# Binder replacements against a DUF4123 domain-containing protein

The target is a DUF4123 domain-containing protein from Rhodanobacteraceae.

Target sequence: MRIVFKHEQQHIYAVLDGCMLAELPQRLQSSGCPCSCLFSGTLDPMLESAAPWLVELPAQAPFTRAILREVWNEHAGILLQTAAEIDLYTVRHHLRRFLRVSGPGGAPMLFRFYDPRAFRITVPRLRQADYKAFIGPLQGVFTEADDTVGALYFTADGAIEGQRLSFQLATTG

Starting binder: MKIEDKYDQKYVKFLLKYFSEEELEELFEEAEKAYEKHGGNVFLAGEDIYNYLREKYGEDESIYQMANIIHLLIILRR

Here is the predicted structure of the unmutated complex.
């Protein structure tokens, strides 16, 4: 946790994949942490439970330690780092712009950037301008590395392949 | 189910809430055919997968999400 929370003037968010985490909406609502589904409109409960959910993870919340321990290296989400003035609704609005993309023939497709495997395949292949737009108001994005050791860290001015951090996400304990 | 053993099992478990085992096996076969048809072009395959499911099951949000997951599973096998 130390690297993710090393600046007290920052917000840490997660985008969590409901397909990968059982009963995610109920767990988020019970956590007391601010959260919102990234999909819009009224969803049936099964789709809502499988949707990507954005959650703010306060460093001191018991839920933060528990969920990070469960999620990391399980393909279940990514972490977002922002300046303190960037609130959940700003992050949600930004991320939603990148969920839906058009295929070559105009068919709607979903970019599952919140699955670290899809992230690692897609993001290094973006043009620099698209990469910078995707990082947007974020200071950085943390993902799992493919070898389950340490993390990849992505910033607007950093390498598009990400910077490998030789550490494990340690939970406070 | 021989084909489902090749894919991420958490996503397969979710897909089985919408499809029978027999239906899902057929959908993966069609998805693999789409991938081969387009020479490994994931974007063209993804469109074929979406159009196949939409034509077979109708256009709604759940079908869109299922097609997206099937497409991802084809990509992740590579």
């Amino acid at each position: 946790m130390r690297i993710v929370f090393k600046h007290e003037q920052q917000h840490i968010y997660a985008v969590l994949d409901g397909c990968m985490l059982a009963e995610l909406p109920q767990r988020l609502q019970s956590s007391g942490c601010p959260c919102s589904c990234l999909f819009s409109g009224t969803l049936d409960p099964m789709l809502e439970s499988a949707a990507p959910w954005l959650v703010e993870l306060p460093a001191q919340a018991p839920f933060t330690r528990a969920i990070l321990r469960e999620v990391w290296n399980e393909h279940a989400g990514i972490l977002l780092q922002t300046a303190a003035e960037i609130d959940l609704y700003t992050v949600r609005h930004h991320l939603r712009r990148f969920l839906r993309v058009s295929g070559p023939g105009g068919a709607p497709m979903l970019f599952r950037f919140y699955d670290p495997r899809a992230f690692r395949i897609t993001v290094p292949r973006l043009r620099q301008a698209d990469y910078k737009a995707f990082i947007g108001p974020l200071q950085g994005v943390f993902t799992e590395a493919d070898d389950t050791v340490g993390a990849l860290y992505f910033t607007a001015d950093g390498a598009i392949e990400g910077q490998r951090l030789s550490f494990q996400l340690a939970t406070t304990g | 189910m021989k084909i489902e053993d090749k894919y991420d099992q958490k996503y397969v478990k979710f897909l089985l809430k919408y499809f029978s085992e027999e239906e899902l096996e057929e959908l993966f076969e069609e998805a693999e055919k789409a991938y081969e048809k387009h020479g490994g072009n994931v974007f063209l395959a993804g469109e074929d997968i979406y159009n196949y499911l939409r034509e077979k099951y109708g256009e709604d949000e759940s079908i869109y999400q299922m097609a997206n997951i099937i497409h991802l599973l084809i990509i992740l096998r590579r």

All structures and changes in binding described here are computed predictions, with no measurement to confirm them.

## Trial 1

D8N/F14L/K17L/I69V is predicted to be very harmful, so the starting binder remains the parent sequence, the best so far. The variant cannot be placed reliably on the target. Originally, binder D8 forms a salt bridge with target R117, and binder F14 rests against target C19, M46 and A50. Losing that charge and ring may both matter.

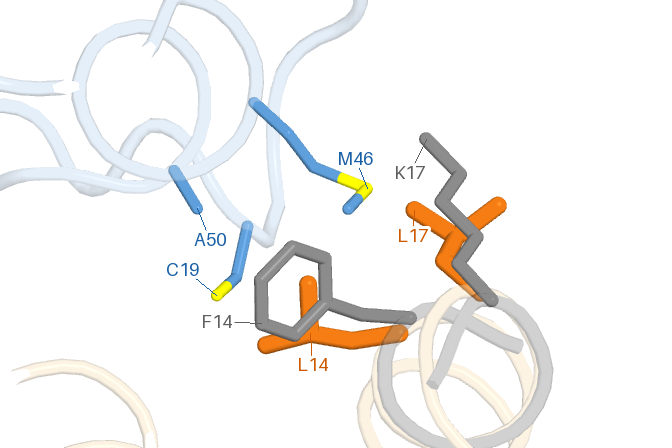
F14L/K17L laid onto the parent's pose near target C19, M46 and A50, with old side chains gray, new ones orange and target residues blue. Dashes in these pictures mark polar contacts in a single prediction; some don't hold up in repeat predictions, and the text doesn't count them.

## Trial 2

With K17H/Y18F/Q65A/H71W, predicted affinity decreases sharply, and the binding geometry is uncertain. In the parent sequence, K17 and Y18 meet target M46, while Q65 lies against target F39 and L47. Alanine could leave a gap there, but no replacement can be singled out.

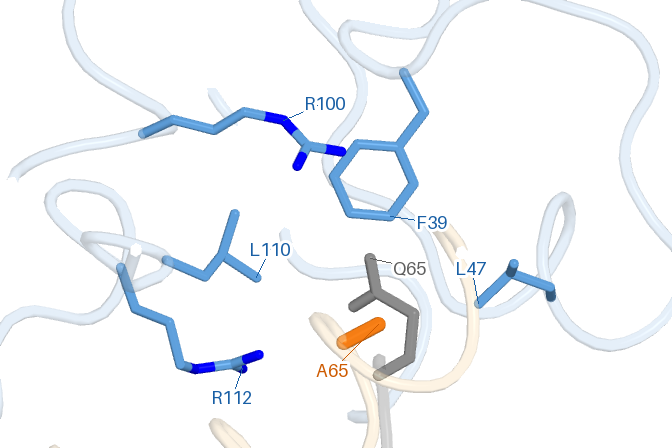
Q65A near target F39, L47 and R112.

## Trial 3

K10W/Y11K/N68D/L72Y ranks far worse, with no dependable model of the complex. The replacements disturb a polar network: binder K10 hydrogen-bonds to the target's M20 backbone, Y11 to its D17 and D115, and N68 to its L110 backbone and R112. Disrupting these together plausibly costs too much.

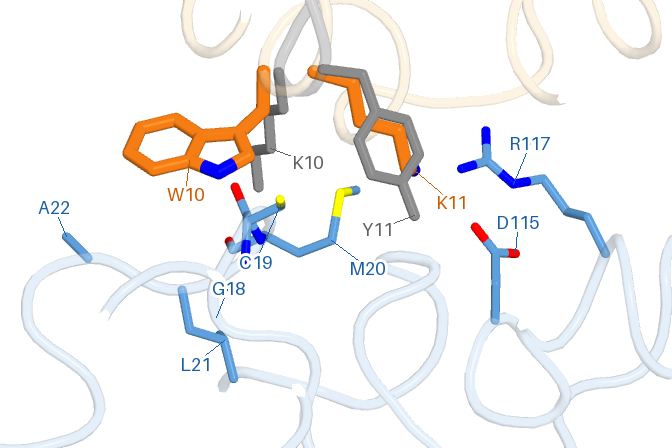
Y11K/K10W laid onto the parent's pose near target C19, M20 and D115.

## Trial 4

Q65H/I69V is expected to hurt. Histidine keeps the contacts with target F39 and L47, and the smaller valine loses a marginal one with target C19. The cost may be indirect, since binder S62 leaves target L47 and binder N68 stops hydrogen-bonding to target R112.

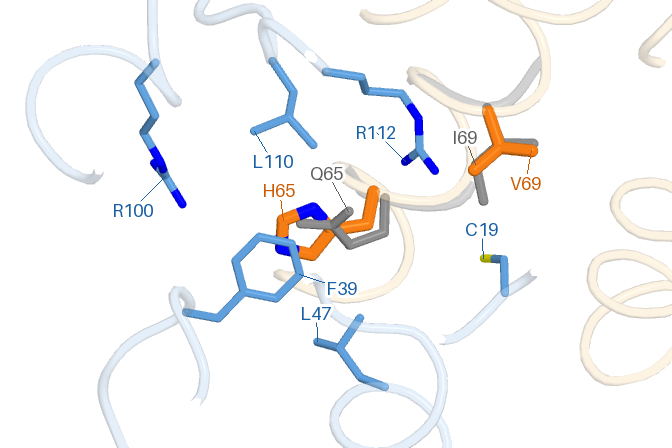
Q65H/I69V near target C19, F39, L47 and R112.

## Trial 5

K17N/Y64F ranks better and becomes the parent sequence. Binder N17 still touches target M46. F64 keeps the ring against target R100, P108, M109 and L110, but gives up tyrosine's hydrogen bonds to the target backbone. The hydroxyl therefore seems dispensable, although the contacts do not clearly explain the gain.

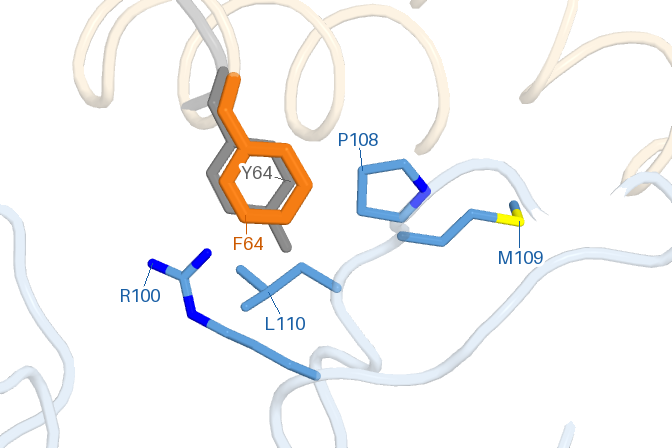
Y64F beside target R100, P108, M109 and L110.

## Trial 6

The modelled interface improves with V42Q/N68S, and both are carried forward. Binder Q42 hydrogen-bonds to target T122, where valine had no lasting contact. The shorter S68 trades a bond to the target's L110 backbone for one to R112, and binder Y50 now bonds to that backbone. Serine may make room for Y50, though either replacement could supply the gain.

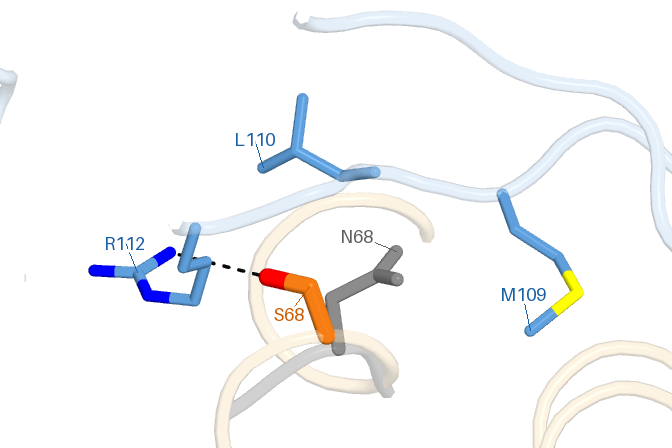
N68S beside target M109, L110 and R112.

## Trial 7

F43G/F64L is predicted to be harmless but no improvement, so it is not kept. Glycine loses most of binder F43's packing against target P104 and T122, while L64 still meets target P108, M109 and L110. Binder Q42 and Y50 lose their hydrogen bonds, with Y50 moving toward target A107 and P108. Neither aromatic ring appears essential.

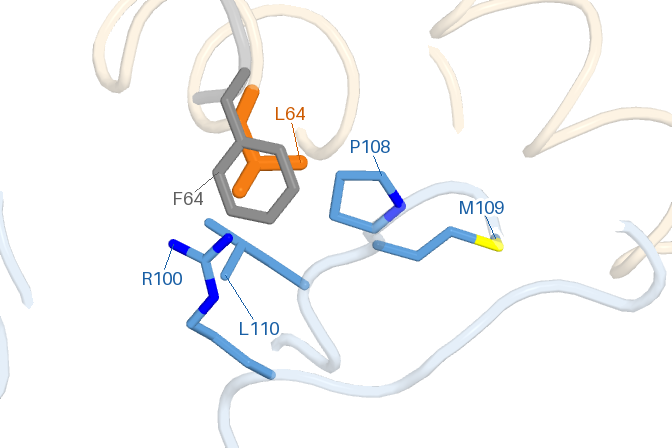
F64L beside target R100, P108, M109 and L110.

## Trial 8

Predicted affinity decreases with K10L/Q42I/E47W/N51Q. Binder E47 accepts hydrogen bonds from the backbone of the target's G105–A107 loop, which tryptophan cannot do. L10 and I42 likewise lose the bonds to target M20 and T122. Nonpolar contact seems a poor substitute for these polar links.

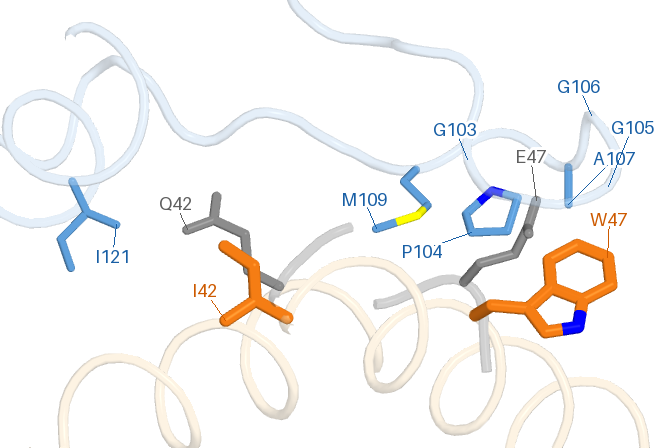
E47W/Q42I with target G103–A107, M109 and I121.

## Trial 9

Q42K/S68F is expected to hurt. Binder K42 loses the bond to target T122. The bulky F68 reaches target F39, L99 and Y114, but the binder shifts, separating its D8 from target R117 and its K10 from target M20. The added contacts apparently fail to repay those losses.

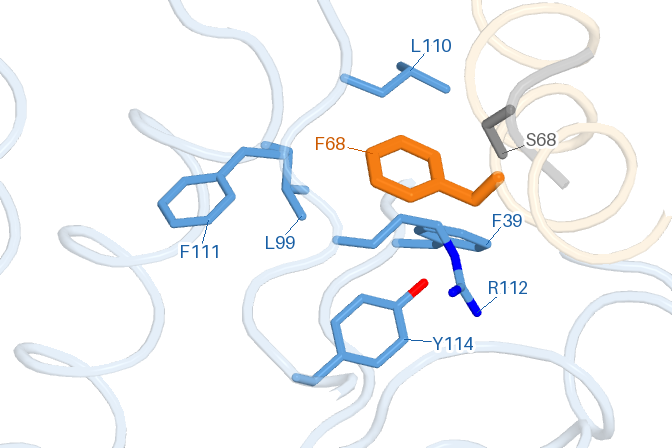
S68F among target F39, L99, L110, R112 and Y114.

## Trial 10

The modelled interface deteriorates severely with Y18F/I69D. Locally it looks promising: binder F18 adds contact with target L47, and D69 forms a salt bridge with target R112. However, binder Y11 loses its bond to target D115, and binder Q42 and F43 leave target T122. Desolvating a carboxylate where isoleucine sat may also be costly.

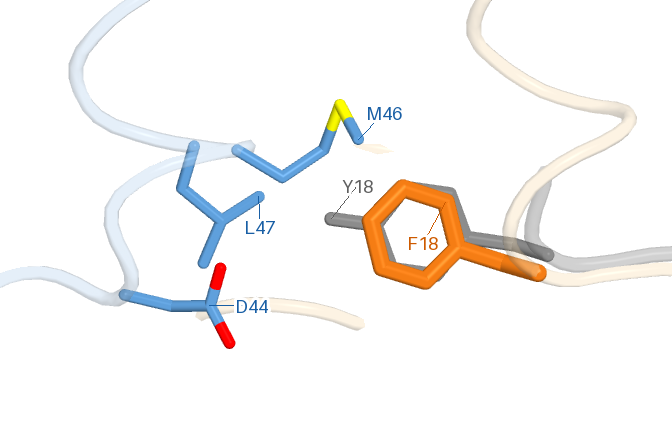
Y18F beside target D44, M46 and L47.

## Trial 11

L72R/L76A ranks much worse. In the parent sequence, L72 sits against target R112, D115 and A118, and L76 against target R117. Arginine touches target C19 instead, alanine loses contact, and the binder moves, breaking the links from its D8 and K10. The leucines probably help hold it in register.

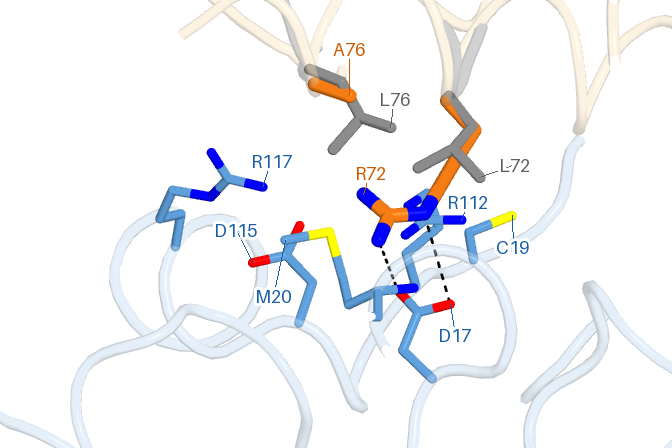
L72R/L76A, with the old binder laid onto the new pose, near target C19, R112, D115 and R117.

## Trial 12

Y11R/L72F is predicted to be strongly harmful. Binder R11 forms salt bridges with target D17 and D115, but loses contact with target C19 and brings positive charge close to target R112 and R117. Neutral tyrosine may suit this mixed-charge patch better. Binder F72 keeps leucine's contacts and adds target R117, yet its bulk could also contribute.

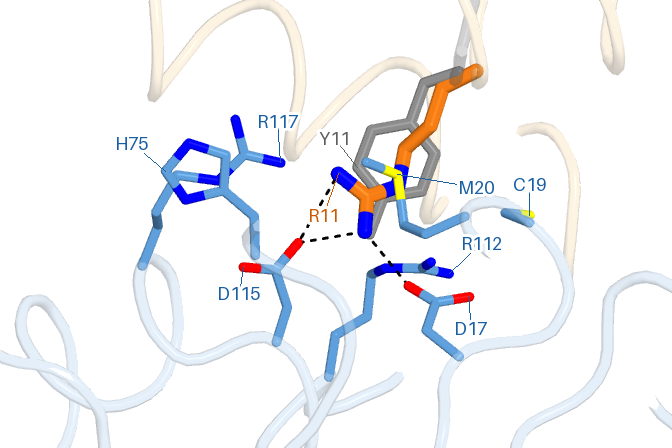
Y11R near target D17, R112, D115 and R117.

## Trial 13

Predicted affinity increases with L44A/E61V/S62A/R78H, giving a new parent sequence. Binder V61 gives up a salt bridge with target R100 and brushes target L43 and L47, while A62 stays against L47. Less polar side chains may suit these leucines. Binder A44 only grazes target P104, and H78 has no stable contact. Elsewhere, binder R54 gains contact with target P108 and binder Y11 with target R112, while Q42's bond to target T122 disappears.

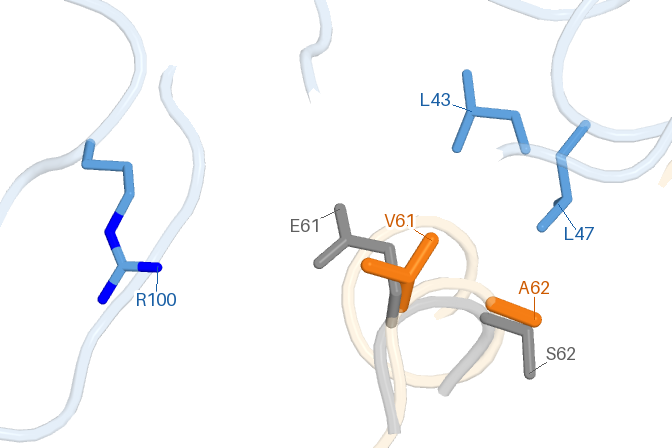
E61V/S62A near target L43, L47 and R100.

## Trial 14

M1N/D60G ranks worse. Both positions lie in binder loops without persistent target contact, before or after. Binder R54 loses its packing against target P108, but the contacts do not explain why.

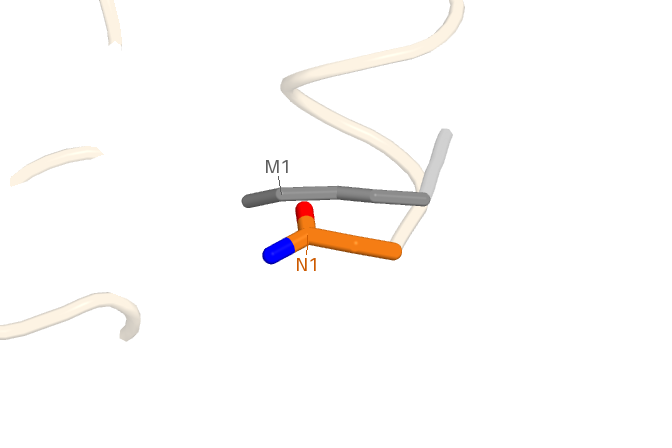
M1N, with no target residue close enough to be drawn.

## Trial 15

K10I/Y18F/F43L/E47Q is expected to hurt badly. Binder Q47 preserves glutamate's bonds to the target loop, but I10 cannot bond to the target's M20 backbone, and L43 loses target S102 and G103. Binder R54 also leaves target P108. Y18F again adds contact with target L47 and again accompanies a large predicted loss, though it is never tested alone.

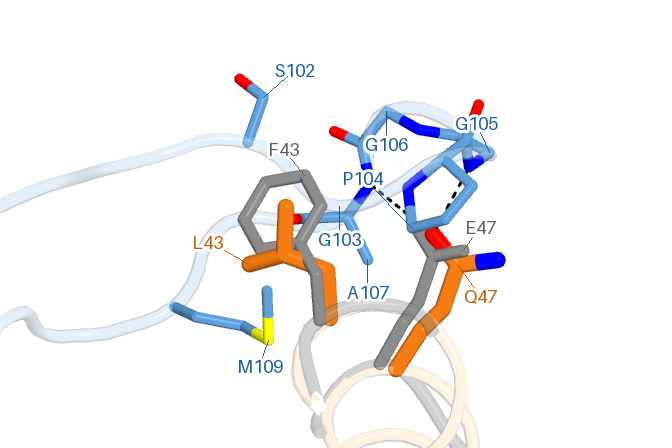
E47Q/F43L beside target S102–A107 and M109.

## Trial 16

With K13E/G46A, the modelled interface deteriorates. Binder A46 presses against target M109, which glycine only skims, while binder R54 loses its hydrogen bond and packing at target P108. The extra methyl may crowd this spot, though the charge reversal at binder position 13 could matter even without direct contact.

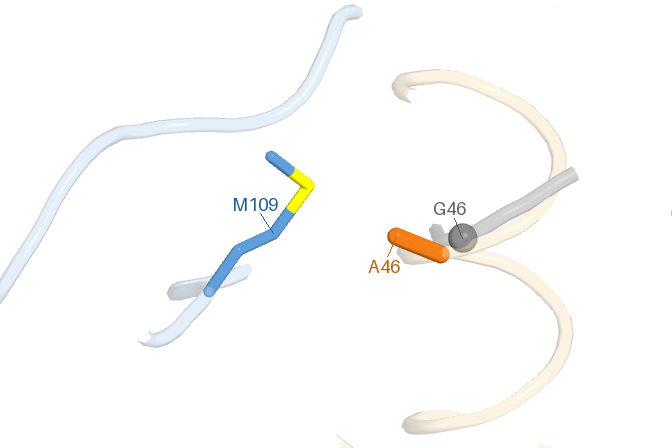
G46A beside target M109.

## The resulting design

The best design comes from trial 13 and carries K17N/V42Q/L44A/E61V/S62A/Y64F/N68S/R78H. It ranks far better than the start, and its interface is predicted with confidence.

Final binder: MKIEDKYDQKYVKFLLNYFSEEELEELFEEAEKAYEKHGGNQFAAGEDIYNYLREKYGEDVAIFQMASIIHLLIILRH

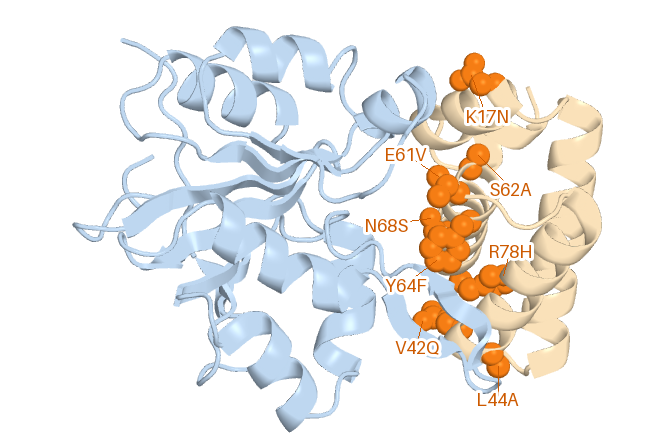
The whole final complex, with the target pale blue, the binder pale orange and side chains that differ from the start as orange spheres.

## What this target wants

Because replacements come in groups, these preferences are inferences. Around target C19 and M20, the predictions favor keeping binder K10 for its backbone hydrogen bond, F14 for packing, and Y11 as a neutral donor to target D17 and D115. Binder D8 supplies an acid for target R117, and Y18 covers target M46.

At the target's G103–L110 stretch, they favor a hydrogen-bond acceptor at binder 47, with Y50 and R54 bonding to the backbone. Binder 64 suits a hydrophobic side chain, phenylalanine or leucine, and 68 a small polar one facing target R112. Small nonpolar residues at binder 61 and 62 fit near target L47, Q65 rests against target F39, and I69, L72 and L76 provide aliphatic packing along target R112–A118.

The predictions argue against positive charge at binder 11, added bulk at 46, 68 or 72, charge at 69, and hydrophobic replacements at 10 or 47. A new salt bridge or extra packing is not expected to help when the existing contacts are lost in exchange.